User: What surface does this nanobody cover on its target, an ATP-binding protein from a Gammaproteobacteria bacterium?

Target: MPGQQTLTLALRNDLTEISRIADEIEAFGEAHDWEMQWIYNTNLALDELITNSISYGELDDRDDAIRVMLHVDDGTLTVVMEDDGAPFNPFEEAPVPDIDADVDDRNIGGLGVFFVKTIASDYNYQRIDGINRVTLVQESKEQ

Starting nanobody: EVQLVESGGGLVQAGGSLRLSCVASGIIVSIVVLAWYRQPPGNERDWVATIYLDKLRYADSVKGRFTVSRDNAKNTLYLQMNSLEPEDTATYYCWDYLRKIWGQGTLVTVSS

Predicted complex (target, then binder):
């Protein structure tokens, strides 16, 4: 789609949606010659954030339980993820160690939300009129 | 298709050193998040280290003794293990975070 770099995705409250949108994001990024790092970082960040939203957000079973928008402007990629579930700020709610939990808590993969904080040049959480909104920004790699 | 193949395991005496390799295909090691895990006999897999770009994280039990590195030309992840202890005996795996793919593993046995 020459001249336009916005992708909007709607997801059901179902973890299988993660692989579907990963394929869509990859195809969109390739069609617009994104840096491979943008595609990889976005998909891994969304995997983490969407998993948190589905696991802790108490979402309804709708075709648009989660909405994701990706927008590129002047070398900047902005990703916005929204749901209307229970309030949950992923950037402030660190995993709490639970000695009875599986080893897949905050240590699965060793990254969790820490990865999201690492790859984004800016990140933000807002609760607006019953909507959780997470915004991630990645900049093009230039000095 | 994505594949990870570990190698370099073997028998080594305590205090010794060993370097493990994880050769990747279908991914580019310089841009992905990769990790080393290990599974001691009869136990679950434990996280060892993670690498992403120039960011490195290590489990406390190996910090200072193990070093992760990459060779981008060979598309290979390395784990340099120094000052090995019998407690380091395990099957070592590399892991791709995004694709959730394990390698087949390579056994390291540290003898007294």
């Amino acid at each position: 789609m020459p001249g336009q770099q916005t992708l909007t995705l709607a997801l059901r409250n179902d973890l299988t949606e993660i692989s579907r949108i990963a394929d869509e994001i990859e195809a969109f990024g390739e069609a617009h010659d994104w840096e491979m790092q943008w595609i990889y970082n976005t998909n891994l960040a969304l995997d983490e954030l969407i998993t948190n939203s589905i696991s802790y957000g108490e979402l309804d079973d709708r075709d648009d339980a989660i909405r994701v928008m990706l927008h590129v402007d002047d070398g900047t990629l902005t990703v916005v993820m929204e749901d209307d579930g229970a309030p949950f700020n992923p950037f402030e709610e660190a995993p709490v160690p639970d000695i009875d939990a599986d080893v897949d808590d905050r240590n699965i993969g060793g990254l969790g939300v820490f990865f999201v904080k690492t790859i984004a040049s800016d990140y933000n959480y807002q609760r607006i009129d019953g909507i959780n909104r997470v915004t991630l920004v990645q900049e093009s790699k230039e000095q | 298709e994505v594949q990870l193949v570990e190698s370099g395991g073997g028998l080594v005496q305590a205090g010794g050193s060993l370097r493990l390799s994880c050769v990747a295909s279908g991914i580019i090691v310089s841009i992905v998040v990769l990790a080393w895990y290990r599974q001691p006999p009869g136990n679950e897999r434990d996280w060892v280290a993670t690498i992403y770009l120039d960011k490195l994280r290590y489990a406390d039990s190996v910090k200072g003794r193990f070093t992760v590195s990459r060779d981008n030309a060979k598309n290979t992840l390395y784990l340099q293990m120094n000052s090995l202890e019998p407690e380091d005996t395990a099957t070592y795996y590399c892991w791709d975070y995004l694709r959730k793919i394990w390698g087949q593993g390579t056994l390291v046995t540290v003898s007294s």

Model: It covers a mostly helical face, where aromatic and aliphatic side chains lie among polar ones. Every structure and binding outcome here is computed, and none is measured. Numbering is sequential along each chain, without an antibody scheme. Each step is built on and compared with the best design so far, the incumbent.

User: Binder L98, in CDR3, rests against target Y40, N43 and L44. Does L98->V gain or lose affinity?

Model: It is predicted to lose a great deal, and no reliable pose emerges. Valine is shorter and branches closer to the backbone, so it may fail to reach that patch.

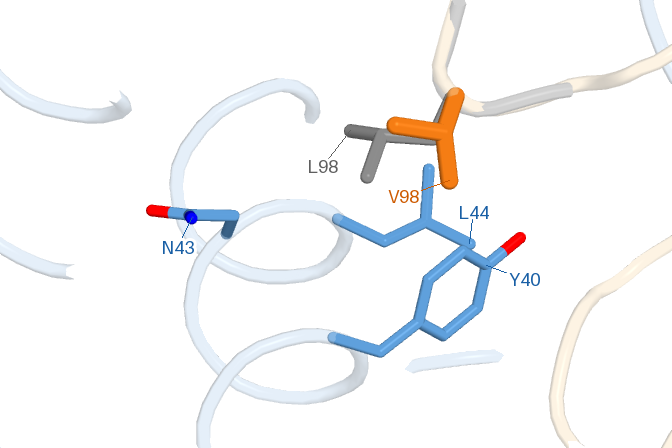
L98->V is laid onto the earlier pose, with the old side chain gray, the new one orange, and target Y40, N43 and L44 blue. Here and below, any dashes link polar atoms that lie close in one sampled model; the text goes by what most predictions agree on, which may be fewer bonds.

User: Binder V32, in CDR1, touches target Y40. Is V32->F enhancing, neutral or detrimental?

Model: Strongly detrimental, by prediction. The binder cannot be placed with confidence, perhaps because a bulky ring fits poorly beside target Y40.

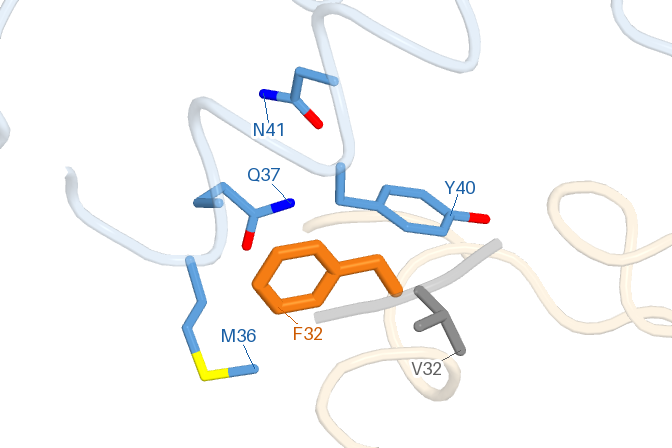
V32->F is overlaid on the earlier pose near target M36, Q37, Y40 and N41.

User: Binder S30, also in CDR1, only grazes target Q37. Would S30->N bind less well than the incumbent?

Model: Yes, it is expected to bind far less well, with no dependable pose. So marginal a contact does not explain the loss.

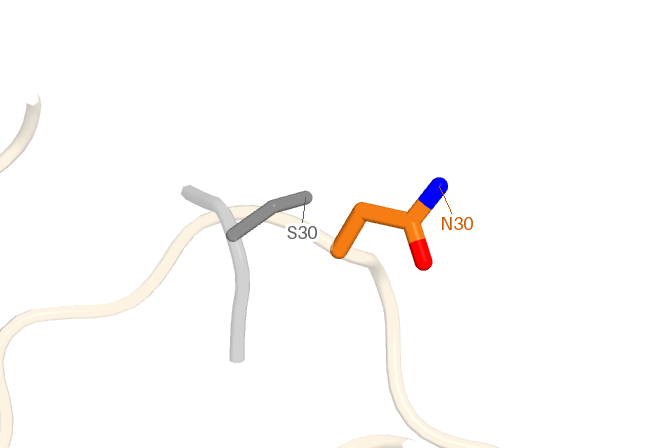
S30->N is laid onto the earlier pose, with no target residue near enough to draw.

User: Binder Y52, in CDR2, hydrogen-bonds to target N41 and lies against F115 and I119. What happens to binding with Y52->Q?

Model: Predicted binding gets much weaker, and the pose becomes uncertain. Glutamine can still form hydrogen bonds, so the likely cost is losing a ring against those hydrophobic residues.

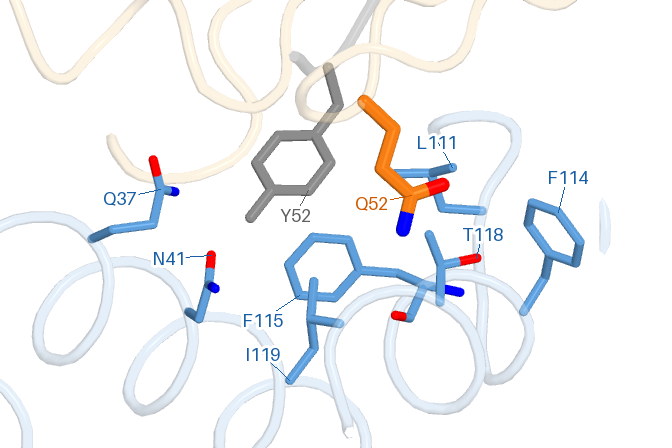
Y52->Q is overlaid on the earlier pose among target residues including N41, F115 and I119.

User: Binder Y97, in CDR3, contacts target L44 and L111. Would Y97->W outcompete the incumbent?

Model: No, it is predicted to lose, so the starting design stays. There is no trustworthy pose to inspect, but the larger ring system may be hard to seat against those leucines.

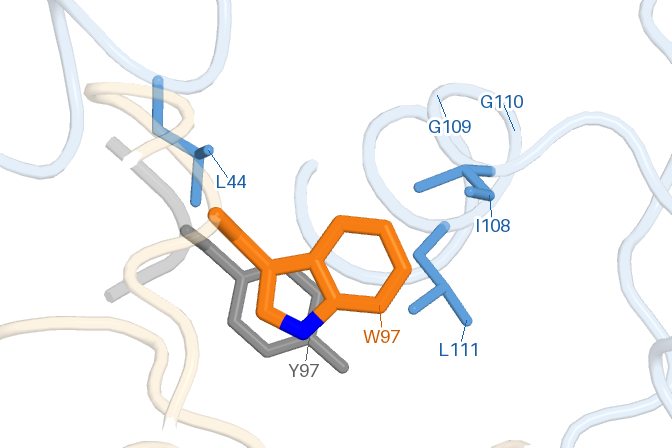
Y97->W appears beside target L44, I108 and L111.

User: Back in CDR2, binder Y52 meets target N41, F115 and I119, while binder L53 brushes target Q37. After Y52->F + L53->Q, how well does it bind?

Model: Much better, by prediction, and this becomes the incumbent. Binder F52 gives up the hydrogen bond and nestles among target Y40, L44, F115, T118 and I119, while binder Q53 settles against target Q37. Binder I31 also gains target Y40, and binder Y97 gains target F115. A ring without a hydroxyl may suit this largely nonpolar patch better, but neither substitution can be credited alone.

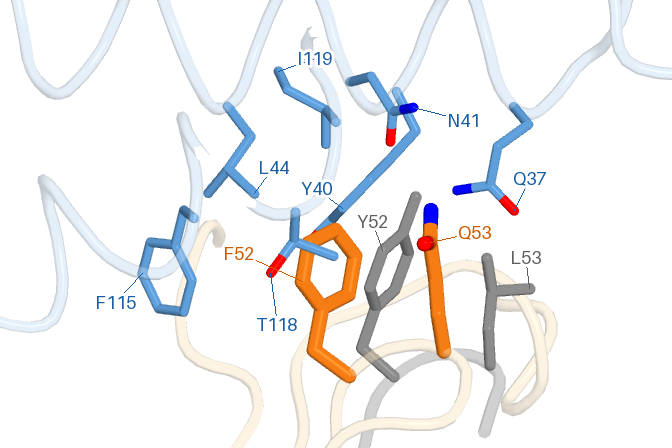
Y52->F + L53->Q is shown with target Q37, Y40, N41, L44, F115, T118 and I119.

User: Binder K55, in CDR2, skims target T118. Does K55->N gain or lose affinity?

Model: It gains predicted affinity and is carried forward. Binder N55 still only skims that threonine. Elsewhere, binder V33 gains packing against target Y40, while binder Y97 loses its hydrogen bond and packing with target E48. These mixed changes do not clearly explain the gain.

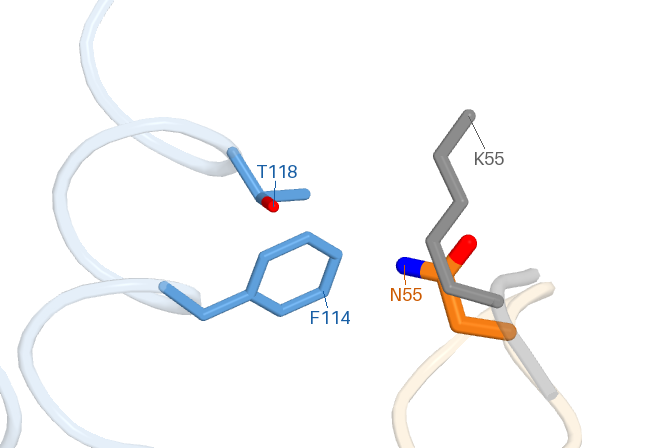
K55->N appears near target F114 and T118.

User: Binder Q53 leans on target Q37. How would you classify Q53->M?

Model: As highly detrimental in the model. The pose shifts, leaving binder M53 in faint contact with target I119. Binder F52 trades target Y40 and L44 for L111, and binder framework residue W47 loses target I108. Glutamine's polar tip may help hold the loop where its neighbouring ring fits well.

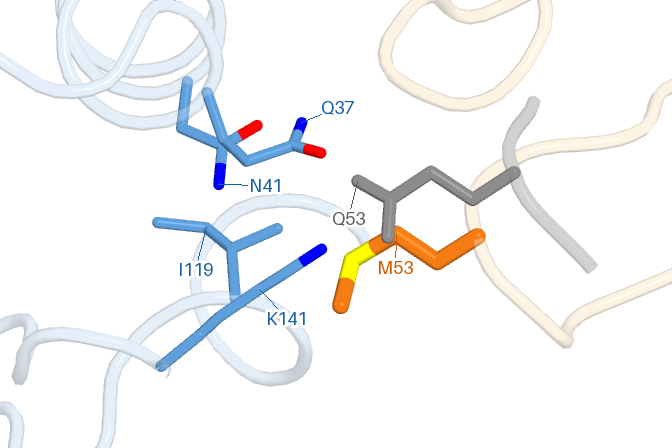
Q53->M is shown with target Q37, N41, I119 and K141.

User: Binder I31, in CDR1, touches target M36, Q37 and Y40, with a backbone hydrogen bond to Q37. Binder L98 touches target Y40, N43, L44 and D47. Would I31->L + L98->F bind less well than the incumbent?

Model: Yes, far less well, according to the prediction. Binder F98 keeps the same partners, and binder L31 keeps all but target Y40. Binder V33 loses its packing on that tyrosine too, and binder Y37 and W47 lose target I108. Both replacements are hydrophobic, which suggests a problem of shape, though their effects cannot be separated.

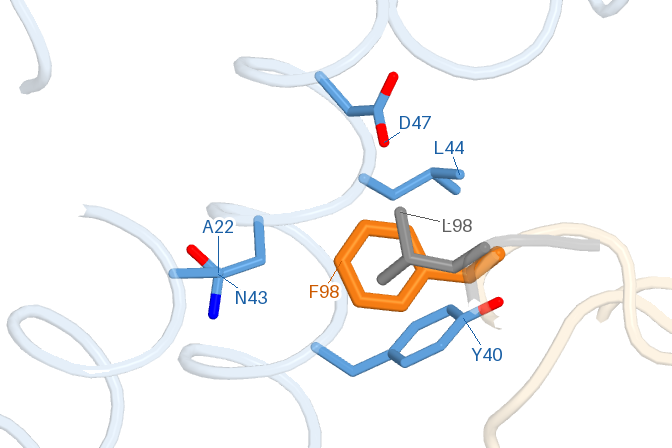
The L98->F substitution is shown with target A22, Y40, N43, L44 and D47.

User: Binder Y97 now lies against target L44, L111 and F115 and hydrogen-bonds to the backbone of G112. What happens with Y97->D?

Model: Computed binding gets much weaker, with no convincing pose. Aspartate removes the ring and brings a negative charge to a hydrophobic patch near target E48, and either could be costly.

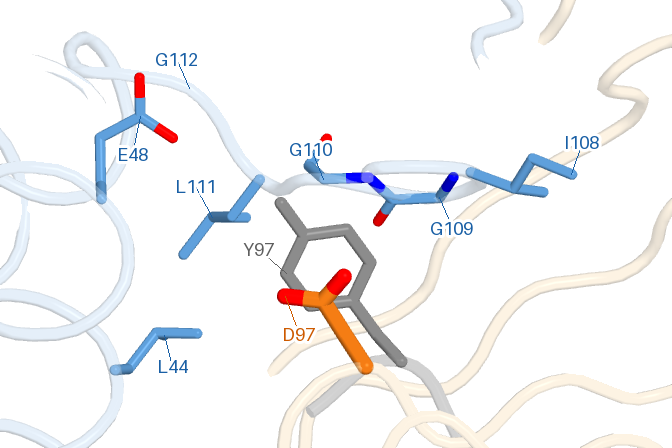
Y97->D appears among target residues including L44, E48, L111 and G112.

User: Binder R57, in CDR2, hardly reaches target F114. Would R57->M outcompete the incumbent?

Model: Yes, it is predicted to, and it becomes the new incumbent. Binder M57 fits against target L111, F114 and F115. Binder framework residues Y37 and W102 gain target V103, although packing is lost between binder V33 and target Y40, and between binder Y37 and target I108. A flexible, nonpolar side chain probably suits this greasy patch better than a charged one.

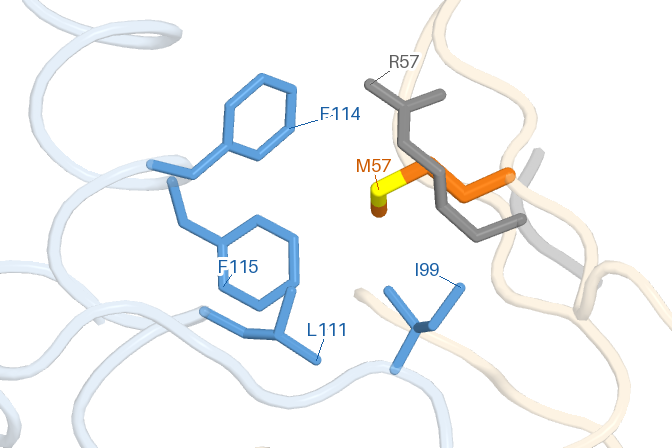
R57->M is shown with target I99, L111, F114 and F115.

User: In CDR1, binder I28 covers target M36, and binder V32 meets target Y40. After I28->N + V32->N, how well does it bind?

Model: Less well than before, by prediction. Binder N28 makes no lasting contact, while binder N32 still meets target Y40. Binder F52 loses that tyrosine, and binder W102 loses target V103. Polar amides may be poor partners for this surface, but either substitution could be responsible.

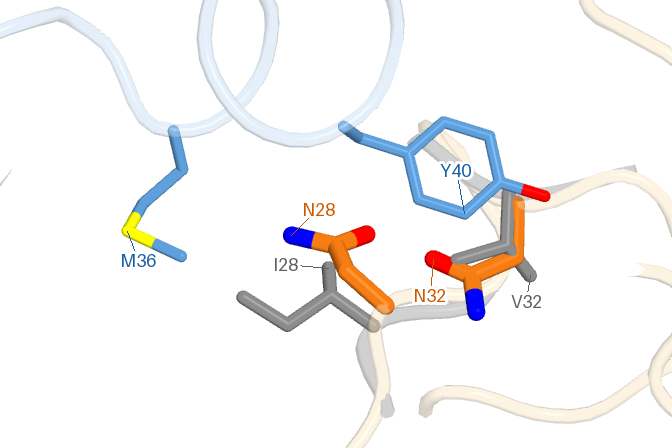
I28->N + V32->N appears beside target M36 and Y40.

User: Binder V33, in CDR1, and binder Y97 both contact target L44 and F115, and the valine's backbone hydrogen-bonds to target Y40. Does V33->I + Y97->G gain or lose affinity?

Model: Predicted affinity falls sharply. Binder I33 preserves the valine's contacts, but binder G97 holds none steadily. Binder M57 loses target F114, while binder Q53 gains a hydrogen bond to target N41. Removing the ring plausibly leaves a gap and loosens CDR3, though the larger isoleucine may contribute.

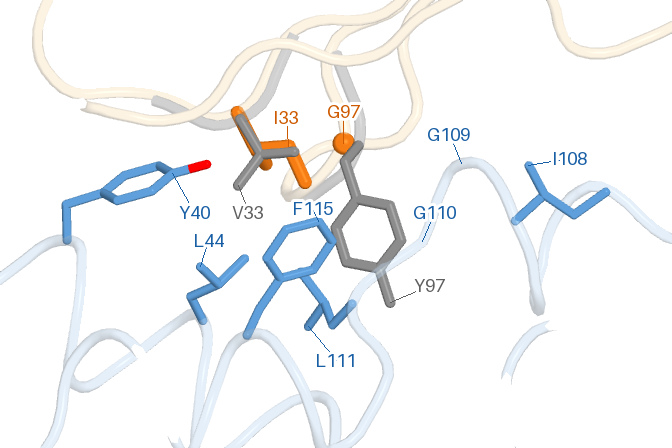
V33->I + Y97->G is shown among target residues including Y40, L44, L111 and F115.

User: Binder Q53 now lightly brushes target Q37, N41, T118 and I119, and binder Y97 rests on target L44 and F115. Is Q53->N + Y97->K enhancing, neutral or detrimental?

Model: Detrimental in the model. Binder N53 only grazes target Q37, while binder K97 keeps both of the tyrosine's partners. Binder R99 and K100 gain salt bridges to target E26 and D47, respectively. However, binder F52, L98 and W102 lose target Y40, L44 and V103, in that order. The new charge pairs apparently do not repay the lost packing, and neither substitution can be blamed alone.

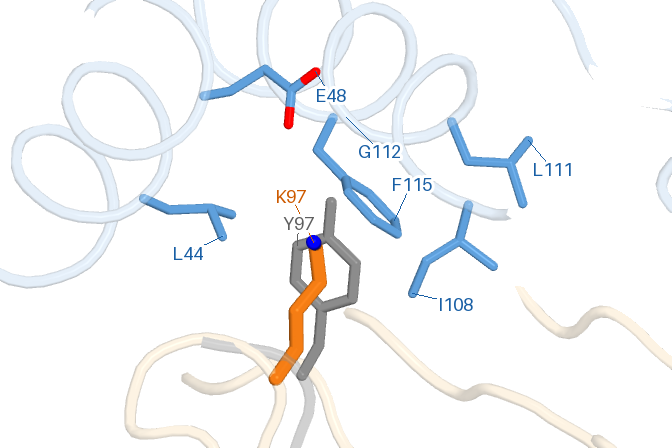
The Y97->K substitution appears with target L44, E48, I108, L111, G112 and F115.

User: Binder V32 still touches target Y40. In this changed background, would V32->F bind less well than the incumbent?

Model: Yes, it is expected to bind less well. Binder F32 reaches target Y40, but binder F52 loses it. Binder I31 loses its backbone hydrogen bond to target Q37, binder Y37 loses target V103, and binder D60 approaches the like-charged target D100. In both backgrounds, the extra bulk may disturb how the binder sits.

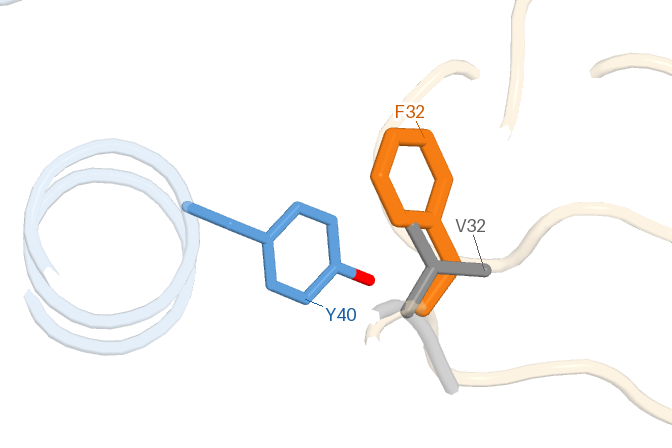
V32->F is shown beside target Y40.

User: Binder F52 sits among target Y40, L44, F115, T118 and I119. What happens to binding with F52->L?

Model: Predicted binding gets weaker, so the incumbent stays. The pose moves, and binder L52 meets target F114, F115 and T118. Binder Y97 swaps target F115 for L111, and binder L98 and W102 lose target D47 and V103, although binder V33 and W47 gain packing on target Y40 and D100. Leucine probably cannot span the patch as a flat ring does.

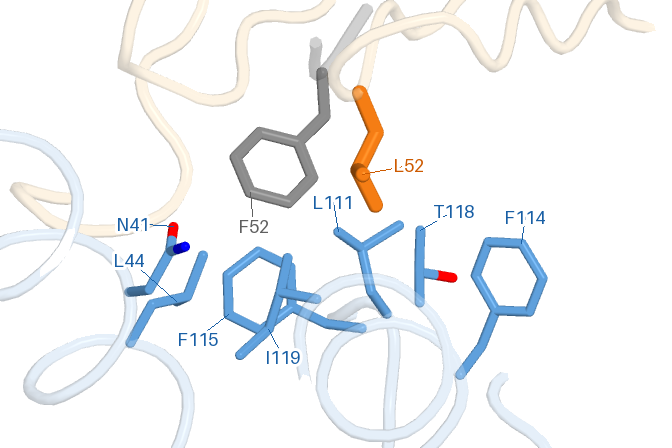
F52->L appears with target N41, L44, L111, F114, F115, T118 and I119.

User: Which design comes out best overall?

Model: The one carrying Y52->F + L53->Q + K55->N + R57->M, all in CDR2. It is predicted to bind far better than the start, with a confidently modelled interface.

Final nanobody: EVQLVESGGGLVQAGGSLRLSCVASGIIVSIVVLAWYRQPPGNERDWVATIFQDNLMYADSVKGRFTVSRDNAKNTLYLQMNSLEPEDTATYYCWDYLRKIWGQGTLVTVSS

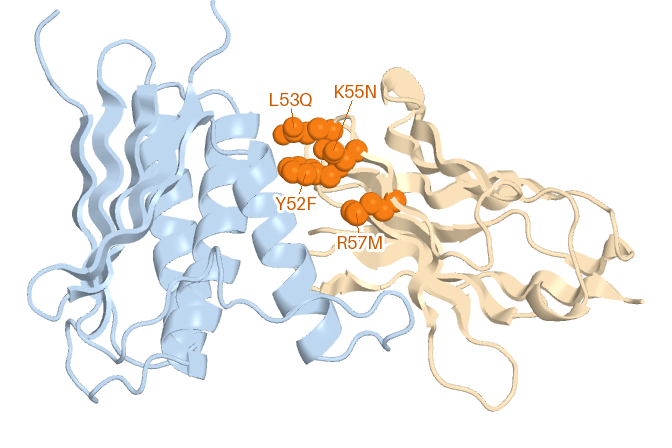
The whole final complex shows the target in pale blue and the binder in pale orange, with side chains that differ from the start as orange spheres.

User: What does this target want from a binder?

Model: The predictions favor closely fitted hydrophobic cover over target Y40, L44 and F115 and their neighbours. In the binder's CDR2, that means an aromatic ring at 52, best seen as phenylalanine paired with Q53. They also favor neutral N55 and nonpolar M57 over the original positive residues, and both finish against target F114.

In CDR3, they favor binder Y97 over target L44 and F115, and binder L98 along target Y40, N43, L44 and D47. In CDR1, they favor keeping the binder's small S30 and aliphatic I28, I31, V32 and V33, with backbone hydrogen bonds to target Q37 and Y40. The evidence for binder positions 28, 31 and 33 comes only from paired substitutions.

On the binder, the predictions argue against extra bulk at 32, methionine at 53, shortening 98, and removing the ring at 52 or 97, as well as enlarging it at 97. Hydrophobicity alone is not enough, because the favored side chains also have a shape that lets their neighbours stay seated.